# Mutating a minibinder against a Zooshikella SprT family protein

The target was a SprT family protein from Zooshikella, possibly a single domain of it.

Target sequence: MPYQAIAQRINSLLKQAETHYQCYFAFPEFFLDLRGSVAGQANWQTNILRFNPALLQQHTEHFLKHTVAHEVAHLVAPNVYGHRIKPHGREWRFVMESVFGVTASRCHRYDISKTGHYPYVYSCACERPHFLSAIRHKRSLRGTDYLCQKCRATLRFTHKLNAENYG

Starting binder: MENSKEQRDEFFNILLIIFPDRDEPLAKFLEEIKKENLSLDELAEELLKQAKTSKSPSSYRFVRFVANLIKSLSQ

In silico complex, binder last:
């Protein structure tokens, strides 16, 4: 049932933005494929959102209210104000607080004591992120190759996720 | 754990939340095929066919996304 709850929240937020700005926003694709400590991510270039289903399950009300709004604002703000705005700048904050009516916090932390710990982000040709543990990351740095099971490309390290729960 | 009917209903709920205000002809089509009691595989294929006839690029993308999501969950 989590897909329906997320879709309902995204739709409500987009309607608020459409009313405010008098334009339409394409409904984003969204995936429940984040793991570890990161609650959400947004890609305004592809109009894709990603969410952490474990954090959603453990913190449902706050996640739907705050995390989903945080990520949708990352789609709306650059669409309206241009792509050179700062991600958590005044434009993003205005969308959060004045358009969505949600307190804008640059950093929000969920309790992650019951989630897996996969802070190392890897990429392949498939465009989906891969999240590896510290053990697998250390093995990769020492020469172990990990393959994407879908496209068979070798996974390449991109960055480590911060301790903060947002994208 | 979930039966096919419950999953099918969830996907219809998602689509019928979004499209009445965004693509009314698509929403009317979705209401009609909801009555047909399609299997998950049949629903995914029908959504892909409808996506190909849509004149709205954003409707096309999202309907295709839902069809692919259905296929990934039903495997």
């Amino acid at each position: 049932m989590p897909y329906q709850a997320i879709a309902q929240r995204i739709n409500s937020l987009l309607k608020q933005a459409e009313t405010h700005y008098q334009c339409y926003f394409a409904f984003p694709e969204f995936f429940l494929d984040l793991r570890g400590s990161v609650a959400g991510q947004a890609n305004w270039q592809t109009n894709i959102l990603r969410f952490n289903p474990a954090l959603l399950q453990q913190h449902t009300e706050h996640f739907l209210k705050h995390t989903v709004a945080h990520e949708v604002a990352h789609l709306v703000a650059p669409n309206v104000y241009g792509h050179r705005i700062k991600p958590h700048g005044r434009e993003w904050r205005f969308v959060m607080e004045s358009v969505f009516g949600v307190t804008a916090s640059r950093c929000h932390r969920y309790d992650i004591s019951k989630t897996g710990h996969y802070p190392y982000v890897y990429s392949c040709a498939c465009e989906r992120p891969h999240f590896l543990s510290a053990i697998r990351h250390k093995r990769s740095l020492r020469g172990t190759d990990y393959l994407c099971q879908k496209c068979r490309a070798t996974l390449r390290f991109t960055h480590k996720l911060n301790a903060e729960n947002y994208g | 754990m979930e039966n096919s009917k419950e999953q099918r209903d969830e996907f219809f709920n998602i689509l019928l939340i979004i499209f009445p205000d965004r693509d009314e002809p698509l929403a009317k089509f979705l209401e009609e095929i909801k009555k047909e009691n399609l299997s998950l595989d049949e629903l995914a294929e029908e959504l892909l066919k409808q996506a190909k006839t849509s004149k709205s690029p954003s409707s096309y993308r999202f309907v295709r996304f839902v069809a692919n999501l259905i296929k990934s969950l039903s495997q």

All structures were predicted, and every effect described rests on a computed assessment of the interface, not a measurement.

## N13H+F65Q

Binder N13, in helix 1, hydrogen-bonded to target Q4, while F65, in helix 4, lay against target strand residues E29, F30 and F31. The pair was predicted to weaken binding greatly. No reliable pose emerged, perhaps because glutamine could not replace a broad aromatic face.

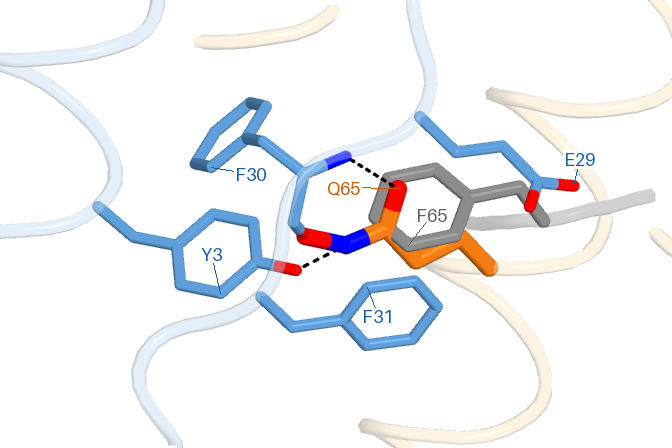
F65Q beside target Y3, E29, F30 and F31, with the old side chain gray, the new one orange and target residues blue. The close-ups each come from a single predicted structure, whose polar contacts are dashed; the text follows the consensus of the predictions, so the two can differ.

## E2L+I18E

Binder E2, in a loop, had no lasting contact; I18, in helix 1, touched target F27. Against the working design, still the starting sequence, this candidate lost heavily on predicted binding. Its placement was uncertain, but a charge beside a nonpolar ring was the likelier problem.

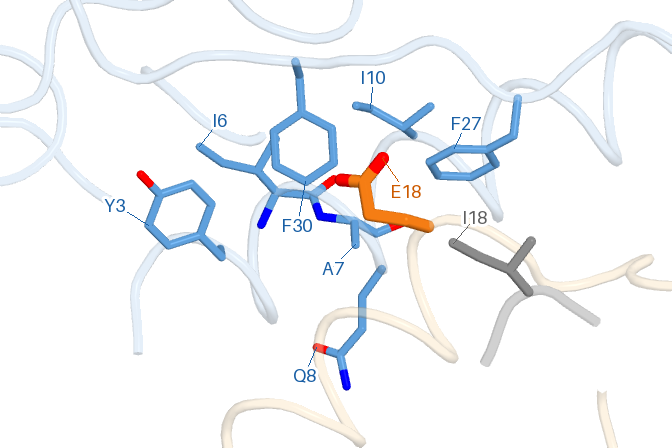
I18E overlaid on the earlier pose, near target A7, F27 and F30.

## I18W+F62L

Binder I18 and helix 4's F62 shared target F27, with F62 also reaching P28 and F30. Given these mutations, the candidate was expected to fall far short of the working design. It found no dependable pose. Both replacements were hydrophobic, suggesting that shape also mattered here.

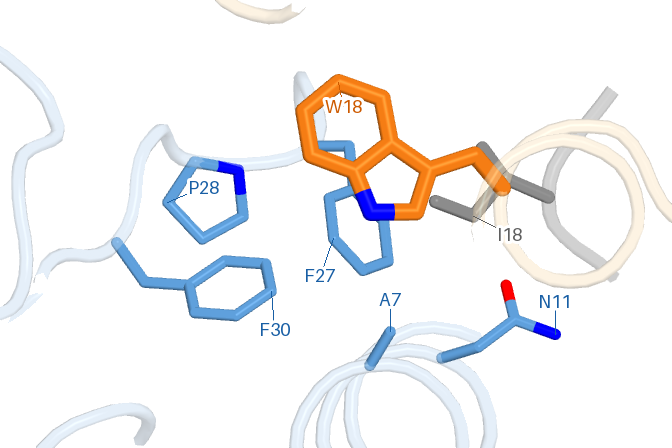
I18W overlaid on the earlier pose, near target F27, P28 and F30.

## D21E+L69G

Binder D21, in helix 1, formed a salt bridge with target K15, and L69, in helix 4, touched target Y3. The computed outcome was a large loss of binding. E21 kept the bridge, but G69 left Y3, and contacts with target Q4, A7 and P28 thinned. Glycine, lacking a side chain and poor at supporting helices, was the stronger suspect.

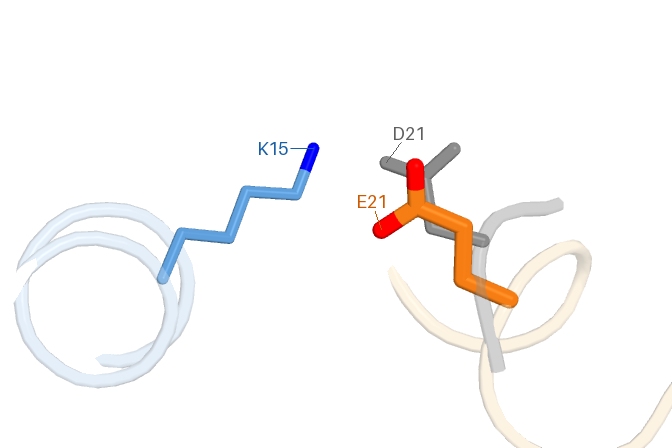
D21E beside target K15.

## E10W+N13Q

Binder E10, in helix 1, rested against target M1 and Q4 and hydrogen-bonded to the backbone of Y3 and Q4; N13 bonded to Q4. With both replaced, the binder was predicted to bind far less avidly. Q13 preserved its bond, whereas W10 only touched M1. Losing a carboxylate that could cap the target helix's amino end probably hurt.

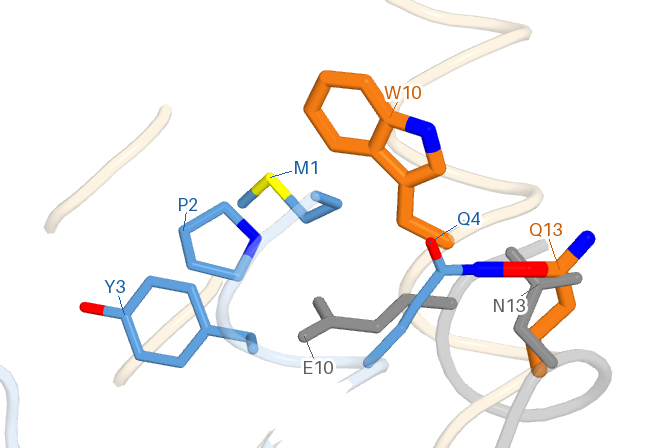
E10W+N13Q beside target M1, P2, Y3 and Q4.

## I14F+L69K

Binder I14, in helix 1, nestled against target Y3, Q4 and A7, with L69 also on Y3. Incorporating these mutations sharply reduced predicted affinity. No pose was trustworthy; crowding by the ring, the new charge, or both could have been responsible.

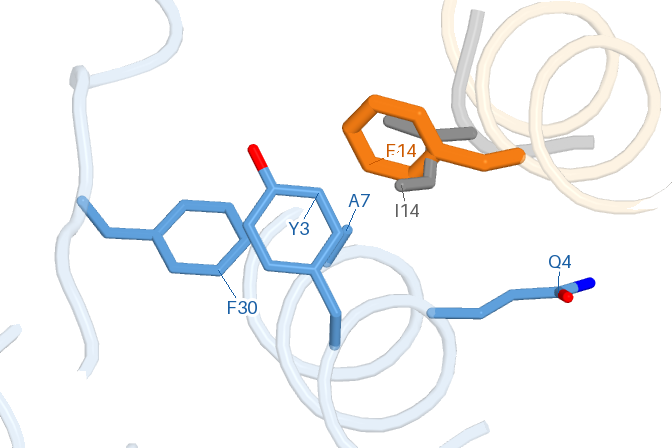
I14F beside target Y3, Q4, A7 and F30.

## N13H+R61Q

Binder N13 bonded to target Q4, while R61, in helix 4, only grazed target E29. The pair weakened predicted binding. H13 retained the bond and Q61 gained one to E29, so the contacts did not explain the decline. This milder result did suggest that F65Q had contributed to the collapse of N13H+F65Q.

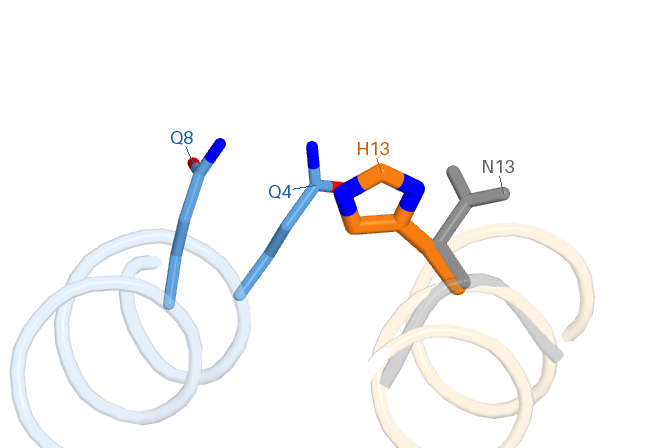
N13H beside target Q4 and Q8.

## I17S+R61H

Binder I17, in helix 1, lay across target Q8 and N11, and R61 brushed E29. Against the working design, the candidate lost by a wide margin in predicted binding. S17 reached only Q8, H61 remained peripheral, and the binder shifted, shedding contacts with target Q4 and A7. Serine was probably too small to brace the helices against each other.

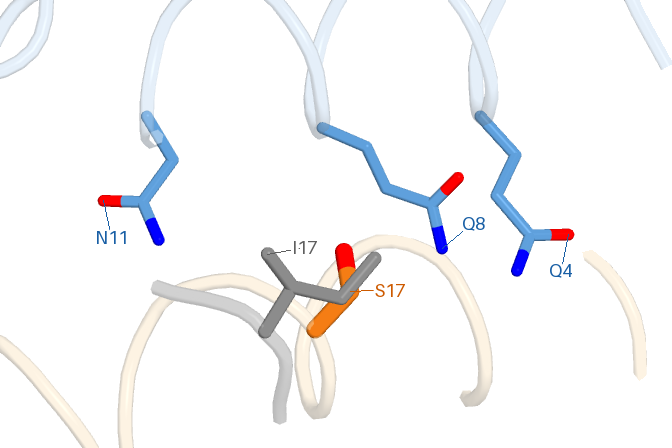
I17S beside target Q4, Q8 and N11.

## E6F+D21Q

Binder E6, in helix 1, had no regular partner; D21 paired with target K15. Given these mutations, the candidate was expected to bind less well than the working design. F6 found no contact and neutral Q21 scarcely reached K15, pointing to the missing salt bridge.

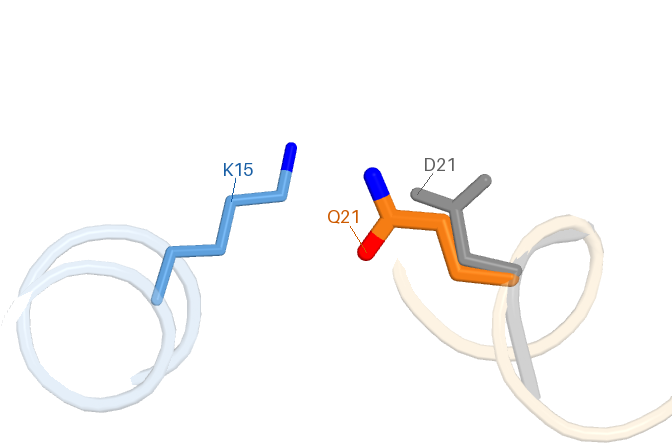
D21Q beside target K15, with the old binder overlaid on the new pose.

## R22G+L69I

Binder R22, in helix 1, formed a salt bridge with target E18 and bonded to the backbone of F25; L69 touched Y3. The modelled outcome was a large loss of binding, without a credible pose. Glycine could make neither side-chain interaction, though isoleucine's different branching may also have contributed.

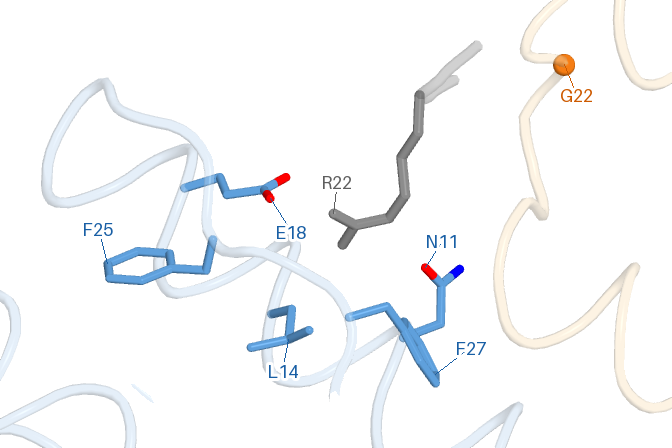
R22G overlaid on the earlier pose, near target N11, E18 and F25.

## F65H+L69A

Binder F65 covered target E29 through F31, and L69 met Y3 one helical turn along. With these mutations, the binder was expected to bind much less avidly. Its position could not be settled, plausibly because helix 4 had surrendered nonpolar surface at both sites.

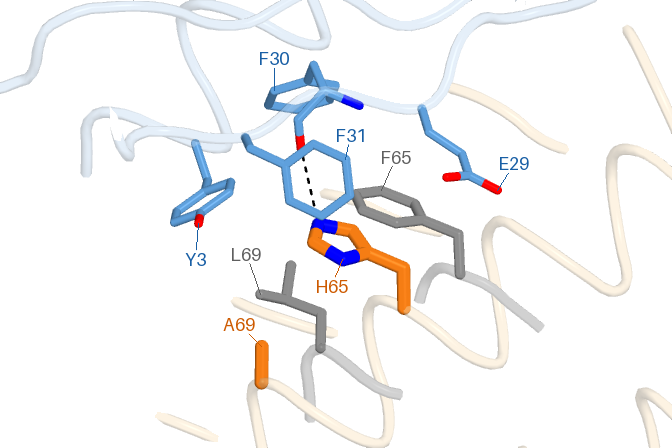
F65H+L69A beside target Y3, E29, F30 and F31.

## F11L+S59T

Neither binder F11, in helix 1, nor S59, in helix 4, touched the target consistently. Incorporating the pair boosted predicted affinity, and this candidate became the working design. L11 now met target Y3, T59 skimmed E127, and binder I17 took over a Q4 contact from I14. Leucine may have fitted better beside Y3, although neither mutation was tested alone.

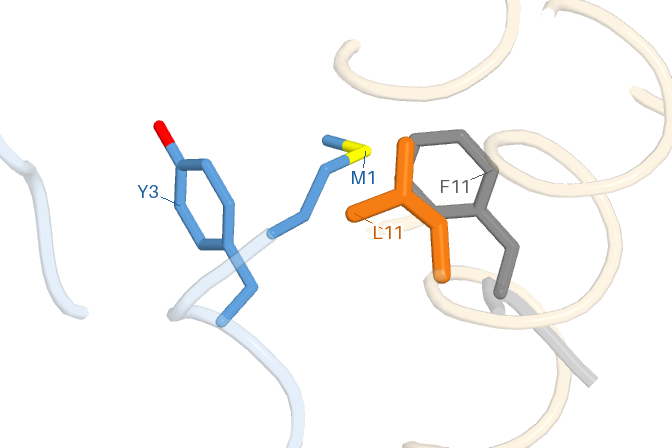
F11L beside target M1 and Y3, with the old binder overlaid on the new pose.

## T59N+R61T

In the new working design, binder T59 skimmed target E127, and R61 formed a salt bridge with E29 despite the like charge of nearby target K150. The mutations weakened predicted binding. N59 hydrogen-bonded to target Y24, but T61 hardly reached E29 and binder L69 left Y3. The new bond apparently could not repay these losses.

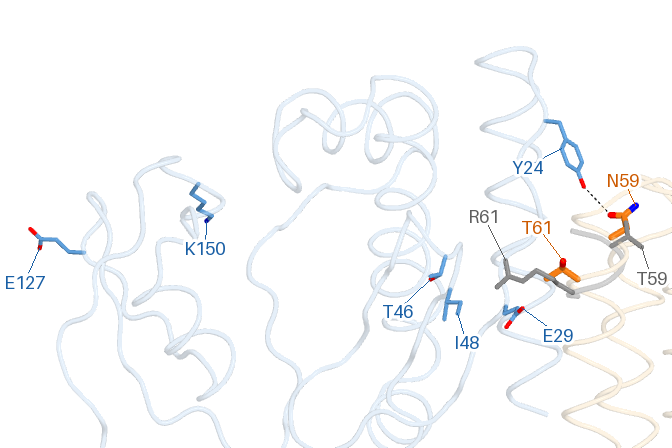
T59N+R61T near target Y24, E29, E127 and K150.

## S56D+F65H

Binder S56, in a loop, hydrogen-bonded to target E127, while F65 covered the strand. Against the working design, this candidate lost on predicted binding. D56 touched target Y24 instead, perhaps repelled by E127. H65 kept the strand contacts and bonded to the backbone of F30. Binder contacts grew at target Q4 and F27 but receded at Y3, A7 and C126, leaving the cause unresolved.

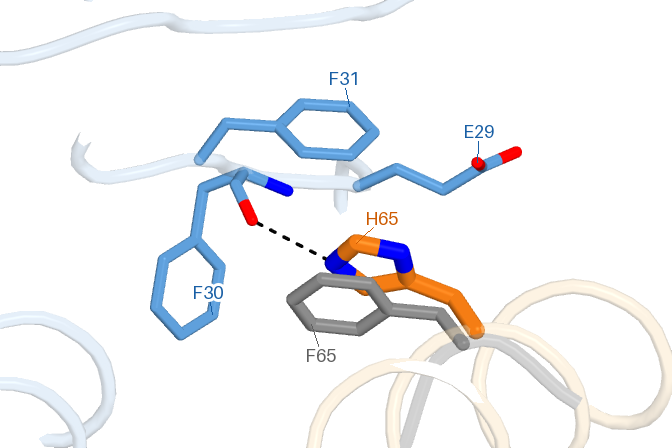
F65H beside target E29, F30 and F31.

## S56N+F65T

These mutations again replaced binder S56, the partner of target E127, and F65, on the strand. The candidate was expected to fall well short of the working design, and no convincing pose appeared. Like glutamine, threonine lacked the flat ring that probably suited this surface.

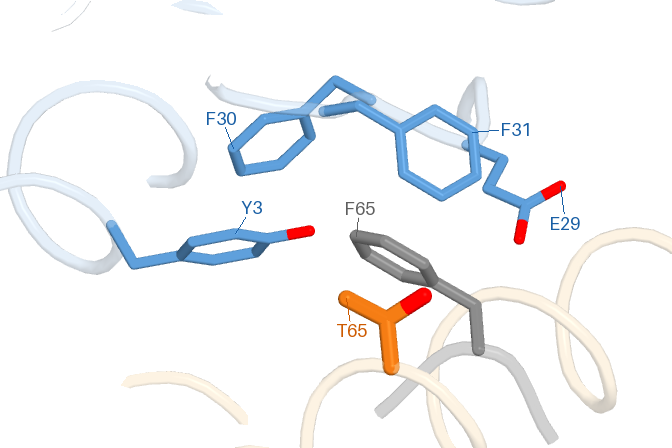
F65T beside target Y3, E29, F30 and F31.

## E10D+F19Y

Binder E10 now touched target M1 and Q4 and bonded to the backbone of M1; F19, in helix 1, had no steady contact. The computed outcome was a gain in binding, and the candidate became the working design.

D10 lay against M1 and Y3 and bonded to the backbone of Y3 and Q4, while Y19 stayed off the target. Binder I14 gained target F30 and I17 gained A7, though S56, P57 and L69 lost their contacts. The shorter acid may have capped the target helix more snugly, but an indirect effect of Y19 remained possible.

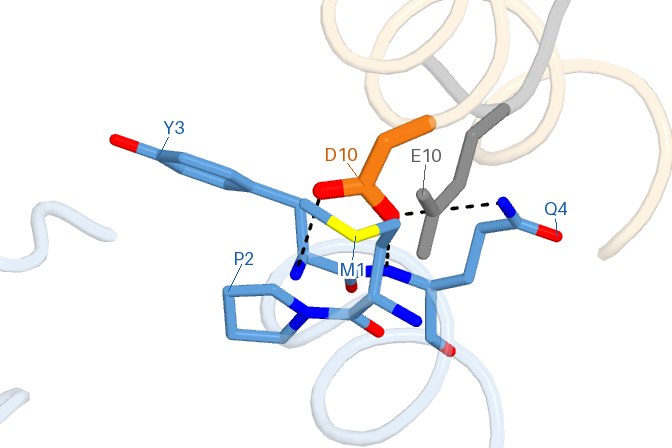
E10D beside target M1, P2, Y3 and Q4.

## I17E+N68Y

Binder I17 spanned target Q4, A7 and Q8; N68, in helix 4, had no persistent partner. With these mutations, the binder was predicted to bind far less avidly, and its pose became uncertain. As with serine, a polar replacement for I17 probably undermined packing, although Y68 could have shared the blame.

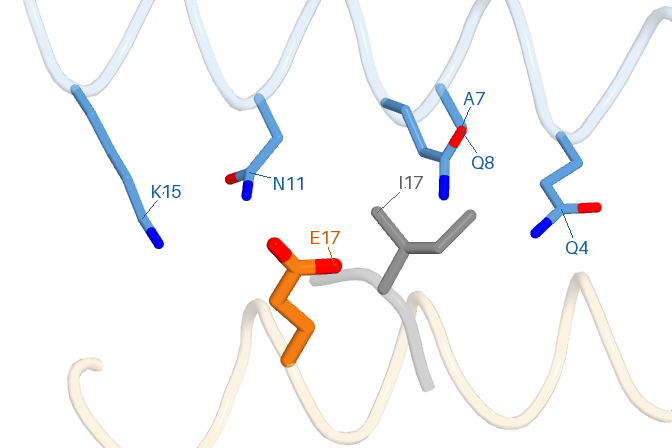
I17E beside target Q4, A7, Q8, N11 and K15.

## The resulting design

The best design carried E10D+F11L+F19Y+S59T. Its predicted binding far exceeded that of the starting binder, and its interface was modelled with confidence.

Final binder: MENSKEQRDDLFNILLIIYPDRDEPLAKFLEEIKKENLSLDELAEELLKQAKTSKSPSTYRFVRFVANLIKSLSQ

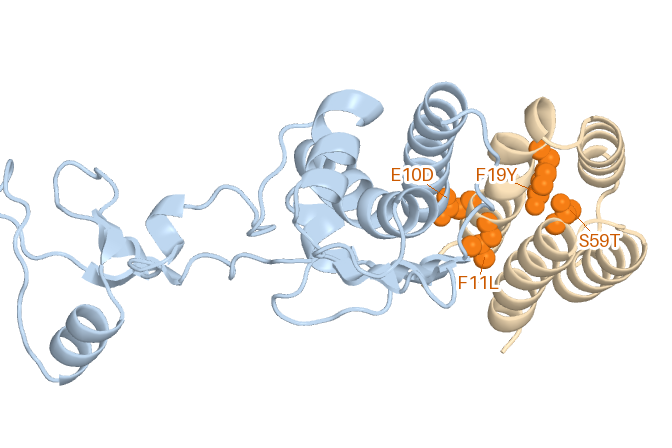
The final complex, with the target pale blue, the binder pale orange and side chains differing from the start as orange spheres.

## What the target wanted

The predictions favored a hydrophobic core on binder helices 1 and 4. L11, I14 and I17 supplied aliphatic side chains against the target's first helix, from Y3 to Q8. I18 and F62 met target F27, and aromatic F65 covered the strand from E29 to F31.

Around this core, they favored a short acid at binder position 10 for the backbone of target Y3 and Q4, and a hydrogen-bonding residue at 13 for Q4. Complementary charges completed the rim: binder D21 with target K15, R22 with E18, and R61 with E29.

Because mutations came in pairs, individual preferences remained inferences. Still, the predictions argued against polar replacements at binder 17, 18 and 65, larger rings at 10, 14 and 18, and removing the rim's charges. Every candidate that replaced L69 also fared much worse, although that residue no longer touched Y3 in the final model.